# Editing a nanobody against a Streptococcus acetyltransferase

Target acetyltransferase: MTELEKMLAGHLYDASDPVLRQEREVARKQMANFNRELEPKKRSSILKEWLGQTGQDIYMEPHFVCDYGSNIYLGENFYANFNTTMLDVCEIHIGKNAMIGPNCQFLYL

Starting nanobody (numbered sequentially, like the target): QVQLQESGGGLVQAGGSLRLSCAASGSDSPFSAMGWYRQAPGKQREFVAISRKLGNYYAGSVKGRFTISRDNAKNTVYLQMNSLEPEDTAVYYCNVILLGVIYWGQGTQVTVSA

Computed backbone of the complex, before any changes:
């Protein structure tokens, strides 16, 4: 198994693996881009390019933080208010029509 | 129940090409990863390629010759195998990952003759 597969399956894994580091590096850049972008449509486009999957009509307020982003799967009509945290070492799947209030945290240990 | 159906294996001469397909069914949720492994007789199963949203990753032995791609609308992953060598002879298995569970196909035989 690759280190990526071990991580997703909840096994012990090497976080220094080059693939895992590369995906976290993308996540840090995309978080910075998202959180400084003032235009809501551009913020949504950043999520669509980056997250594992999204719907067409999605909306999220800054300041968003996560581990990877690429392990997050959003359904259609997703809405999140300010300061959402998603620690997506494990996959996070959110169904359609979800409305997330401010300061919501999705935490996995 | 997630089910995987592989196709596209067969016999080909060295230098030739094959395209493997693996169709996944039984899930409404997208797969976090879709990939390929192979196992030659008497050897351990080895990683070939994996497709992620942010990019595709390859084993060193196939980089530049094999290309993984996927069609999310069909939940299908492909492996385009070019410049095949006899050492590529193996049973090729697709896998997918959903919600931390890894699902495996039954395998398809690829045989490369000299």

All structures and binding outcomes here are computed, not measured.

## The CDR loops and neighbouring framework

Trial 1. What does L54T/Y57W/L98F/L99F do to the starting design, our first template?

Result: It comes out far behind in the prediction, with no reliable pose. In the template's CDR2, Leu54 rests against target Glu23, Val26, Trp50 and Ser70, while Tyr57 hydrogen-bonds to Glu23. Threonine offers less nonpolar surface and tryptophan lacks the hydroxyl, though the two CDR3 phenylalanines could also contribute.

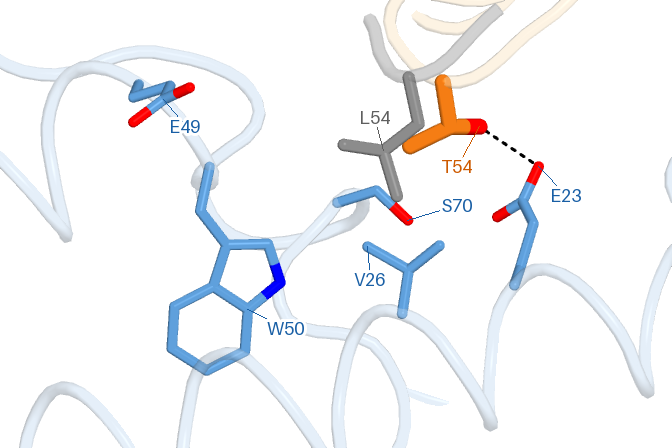
L54T near target Val26 and Trp50, with the old side chain gray, the new one orange and target residues blue. In every panel, a dashed line is a polar contact in that particular model; the text goes by what most predictions agree on, which may be fewer bonds.

Trial 2. How does S29A/P30N/S32R/I97E fare?

Result: The prediction puts it far behind and cannot place it confidently. The template's CDR1 Ser32 hydrogen-bonds to target Glu91, and its CDR3 Ile97 lies against target Glu5 and Leu8. Arginine may crowd the first site, and glutamate may repel Glu5.

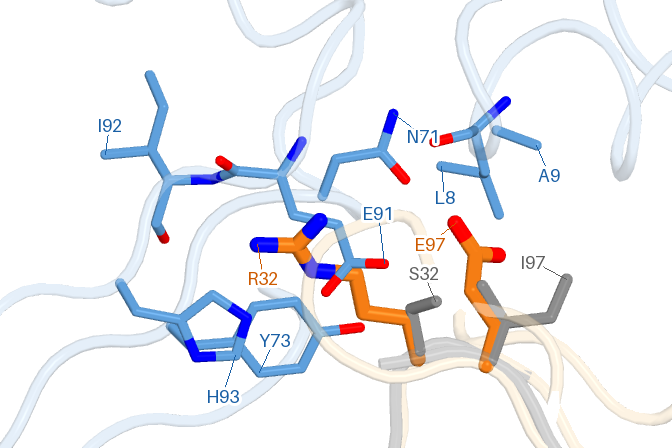
S32R and I97E, laid onto the template's pose, near target Leu8, Tyr73 and Glu91.

Trial 3. What follows from G55T/I97V?

Result: It comes out about level in the prediction, so the template stays. The shorter Val97 keeps target Leu8 but loses Glu5. In CDR2, Thr55 grazes target Gln22 where glycine had no steady partner, while binder Lys53 and Leu54 lose some packing.

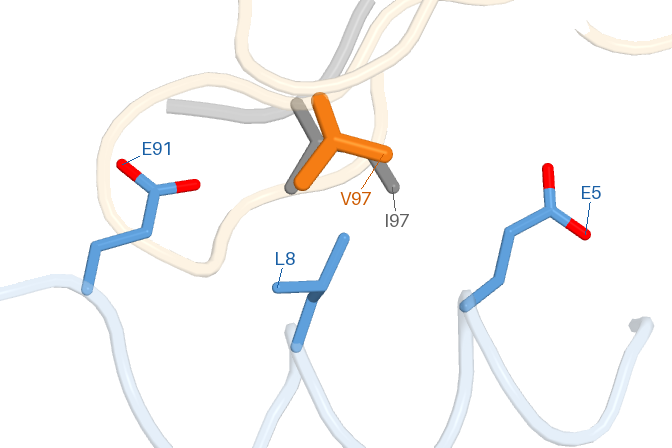
I97V beside target Glu5 and Leu8.

Trial 4. What about I50K/I97A?

Result: This pair falls far behind in the prediction, without a dependable pose. Both binder isoleucines lie against target Glu5, and Ile97 also meets Leu8. Lysine could in principle pair with Glu5, but losing two branched nonpolar side chains may cost more.

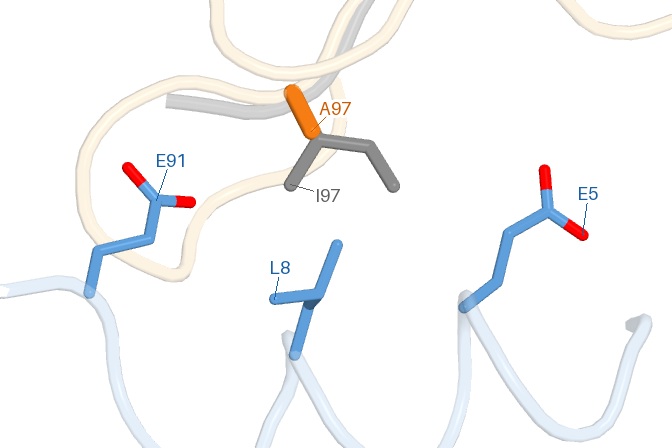
I97A, laid onto the template's pose, near target Glu5 and Leu8.

## Around target Glu23 and Glu91

Trial 5. How does R52D/I102R compare?

Result: Far behind in the prediction, with its placement uncertain. The template's CDR2 Arg52 forms a salt bridge with target Glu23 and hydrogen-bonds to Ser70 and Asn71. Aspartate is shorter and oppositely charged, so it probably cannot sustain that network. The CDR3 edit also replaces Ile102, which covers target Met1.

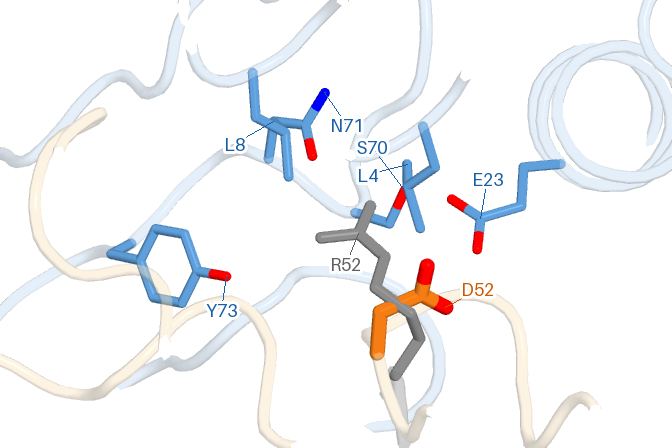
R52D, laid onto the template's pose, near target Glu23, Ser70 and Asn71.

Trial 6. Where does S29F/R52G/Y57R/G100A land?

Result: It lands far behind in the prediction, and no trustworthy pose emerges. Binder Arg52 and Tyr57 both engage target Glu23 in the template. Glycine removes the first side chain, and an arginine at 57 apparently cannot compensate in this combination.

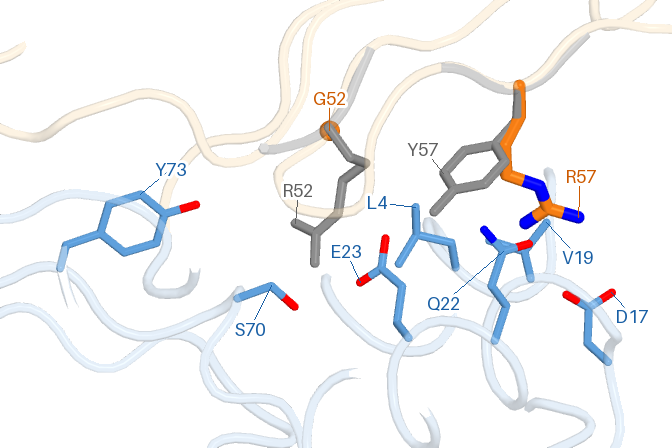
Y57R and R52G, laid onto the template's pose, near target Val19 and Glu23.

Trial 7. What does Y57N/G100F do?

Result: The variant comes out far behind in the prediction. Asn57 still touches target Val19 but loses the hydrogen bond to Glu23. In CDR3, Phe100 gains packing against target Ala9, Gly10, Cys90 and Tyr108 but loses glycine's backbone bond to Glu91. The lost bonds may outweigh the added surface.

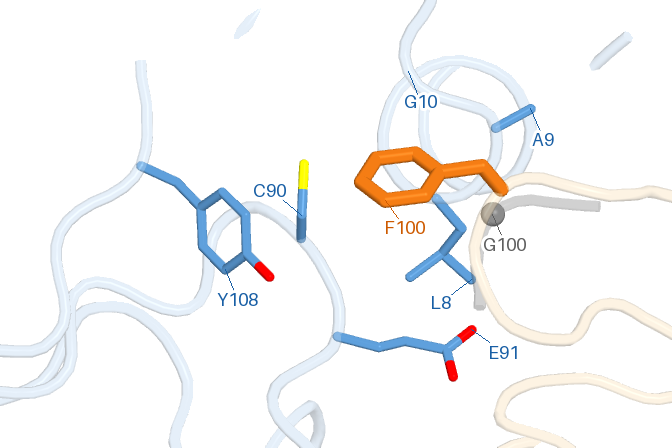
G100F among target Ala9, Cys90, Glu91 and Tyr108.

Trial 8. What happens with S29R/S32D/R52G/L54P?

Result: The prediction leaves it far behind, with no convincing pose. Binder Arg52's network is again removed, Asp32 would bring negative charge toward target Glu91, and Pro54 may distort CDR2. Their effects cannot be separated.

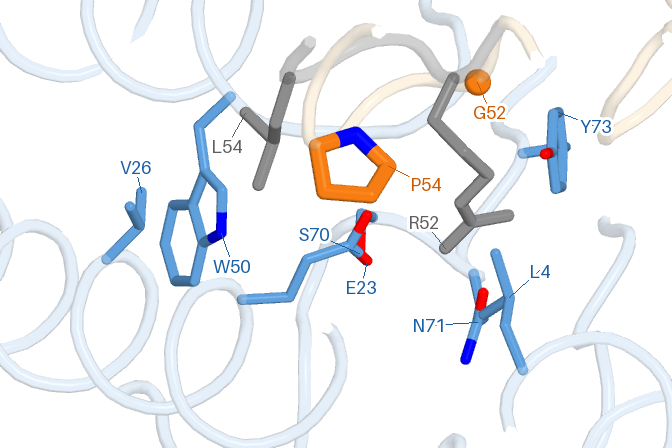
L54P and R52G, laid onto the template's pose, near target Glu23, Trp50 and Ser70.

## The target strands at Tyr73 and His93

Trial 9. How does S29Y/S32G fare?

Result: It comes out behind in the prediction and docks differently. Ser29 only brushed target His93, whereas Tyr29 meets target Gln53 and Gln56 and bonds to the target's Thr54 backbone. Gly32 loses serine's bond to target Glu91, which may help CDR1 shift.

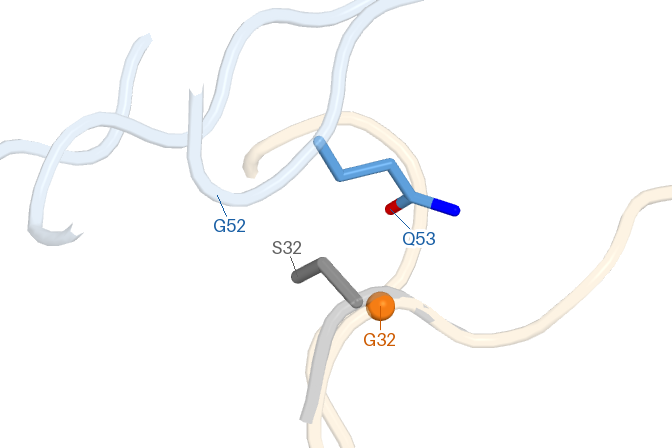
S32G near target Gly52 and Gln53, with the template laid onto the variant's pose.

Trial 10. What comes of P30F/S32Y/N95R/L98Q?

Result: It trails far behind in the prediction, its pose unresolved. The template's Pro30 and Ser32 both sit against target Tyr73, where aromatic replacements may not fit. Arginine also replaces Asn95, a compact CDR3 hydrogen-bond partner for target Glu5.

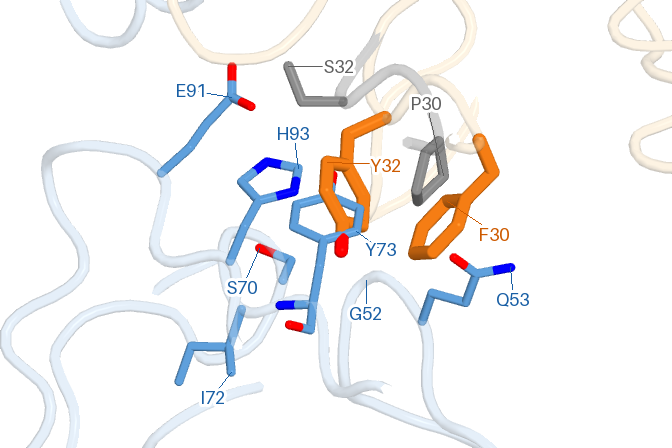
S32Y and P30F, laid onto the template's pose, near target Gln53, Tyr73 and Glu91.

Trial 11. What is the effect of L98I/L99I?

Result: The prediction is roughly a tie, and the template stays. Ile98 has no steady partner, and Ile99 keeps leucine's packing on target His93. Backbone bonds from binder positions 99 and 100 to target Glu91 disappear, perhaps offset by binder Pro30 reaching His93.

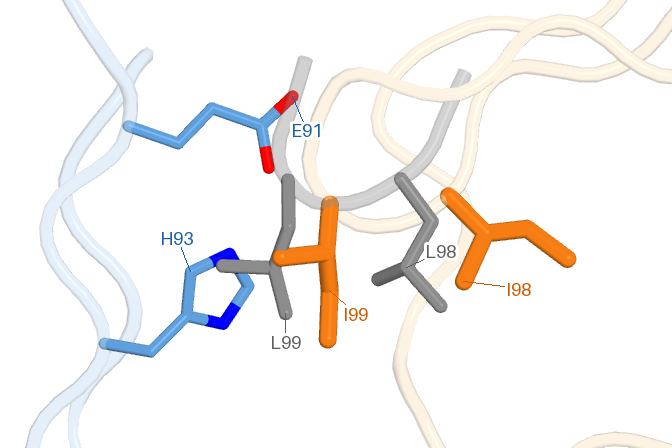
L99I and L98I beside target Glu91 and His93.

## The target helices and adjoining loops

Trial 12. How does P30L/S32V/L54H/I97K compare?

Result: It comes out far behind in the prediction, lacking a credible pose. Val32 has no hydroxyl for target Glu91, His54 would bring polarity toward target Val26 and Trp50, and Lys97 would put charge beside target Leu8. Any of these, or losing Pro30, could matter.

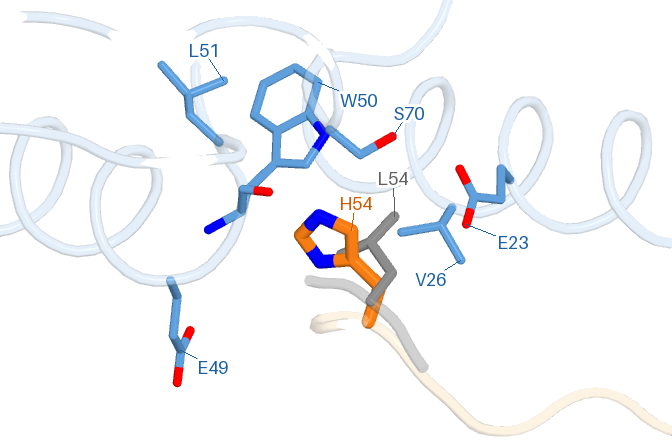
L54H near target Glu23, Val26 and Trp50.

Trial 13. What does S29L/I97V/L98R/G100R do?

Result: It comes out ahead in the prediction and becomes the template. Arg100 trades glycine's backbone bond to target Glu91 for packing on Ala9, Cys90 and Tyr108, plus a hydrogen bond to Tyr108 that Phe100 lacked. That is a plausible source of the gain, though no trial isolates it. Val97 keeps target Leu8, Arg98 grazes target Glu91, and Leu29 has no steady contact.

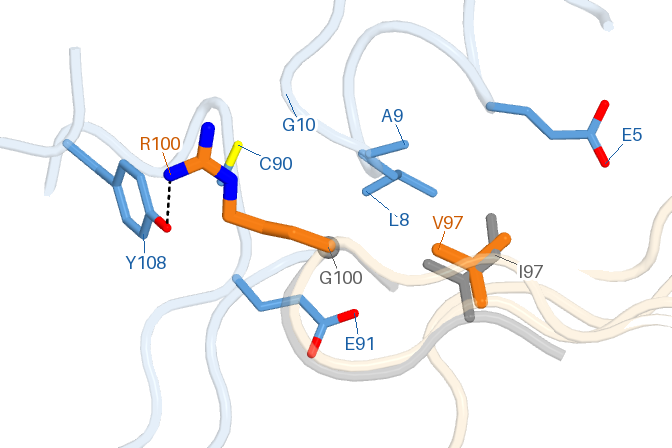
G100R and I97V near target Leu8, Ala9, Cys90 and Tyr108.

Trial 14. Where does Y57T/N95D/R98A/L99Q land?

Result: Behind the new template in the prediction. Asp95 replaces a hydrogen bond to target Glu5 with a nearby like charge. Thr57 scarcely reaches target Val19, Ala98 loses touch, and Gln99 gives up leucine's backbone bond to target Glu91 and packing on His93. New packing elsewhere apparently cannot compensate.

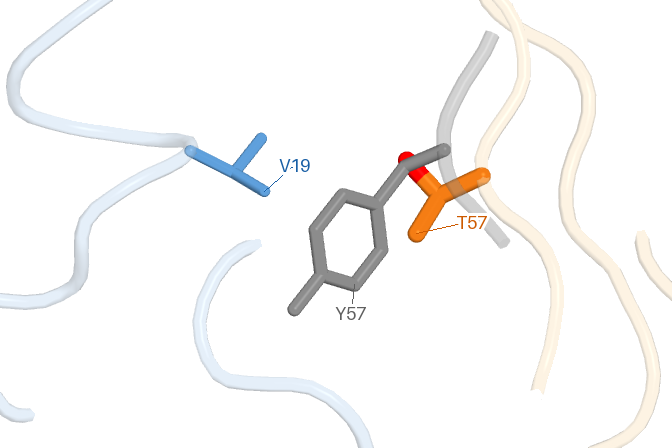
Y57T beside target Val19.

Trial 15. What follows from F31V/L54P?

Result: The prediction places it behind. Binder position 31 only skims target Tyr73 with either residue. Pro54 meets target Glu23 and Ser70 but loses leucine's contacts with Val26 and Trp50, so reduced nonpolar packing or a constrained CDR2 backbone may be responsible.

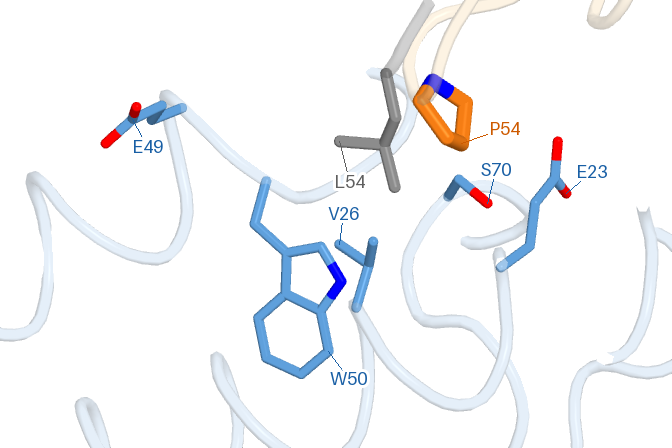
L54P near target Glu23, Val26, Trp50 and Ser70.

Trial 16. How does S32P/G55T fare?

Result: It comes out far ahead in the prediction and becomes the template. Pro32 keeps serine's packing on target Leu8 and Glu91 without its hydrogen bond, and Thr55 lightly touches target Glu23 and Val26. Binder Pro30 swaps packing for a backbone bond to target Tyr73, while binder Leu54 loses target Trp50. These mixed changes hardly explain so large a gain; stiffening of either loop may contribute.

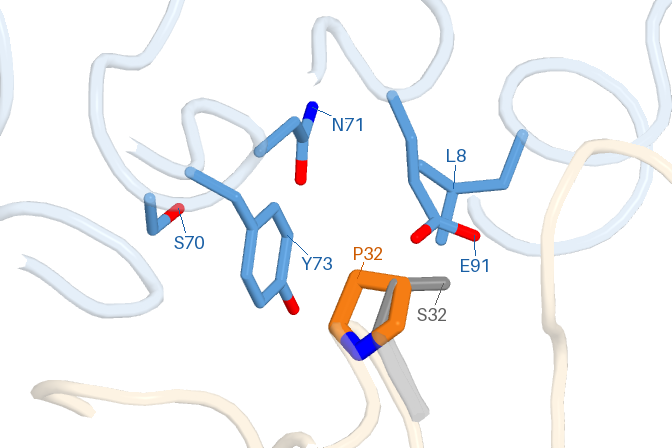
S32P near target Leu8, Tyr73 and Glu91.

## The whole interface

The best design carries S29L/S32P/G55T/I97V/L98R/G100R and comes out far ahead of the start in the prediction, with a confidently modelled interface.

Its sequence: QVQLQESGGGLVQAGGSLRLSCAASGSDLPFPAMGWYRQAPGKQREFVAISRKLTNYYAGSVKGRFTISRDNAKNTVYLQMNSLEPEDTAVYYCNVVRLRVIYWGQGTQVTVSA

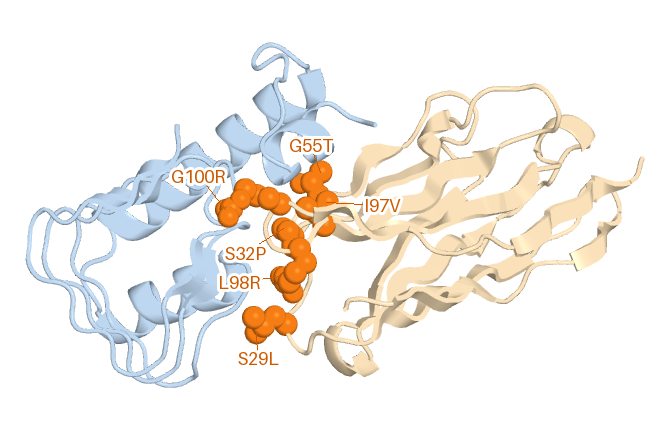
The final complex, with the target pale blue, the binder pale orange and edited side chains as orange spheres.

The predictions favor polar partners for the target's glutamates: binder Arg52 and Tyr57 for Glu23, framework Tyr37 and CDR3 Asn95 for Glu5, and Arg98 and the Leu99 backbone for Glu91. They also favor keeping nonpolar side chains at binder positions 50, 54 and 99, with isoleucine or valine at 97 against target Leu8. Compact Pro32 and long, hydrogen-bonding Arg100 are favored together with their accompanying edits.

Judging from combined edits, the predictions disfavor acidic residues facing those glutamates, bulky side chains at binder position 32, proline at 54, charge at 97, and replacing Arg52 or Tyr57.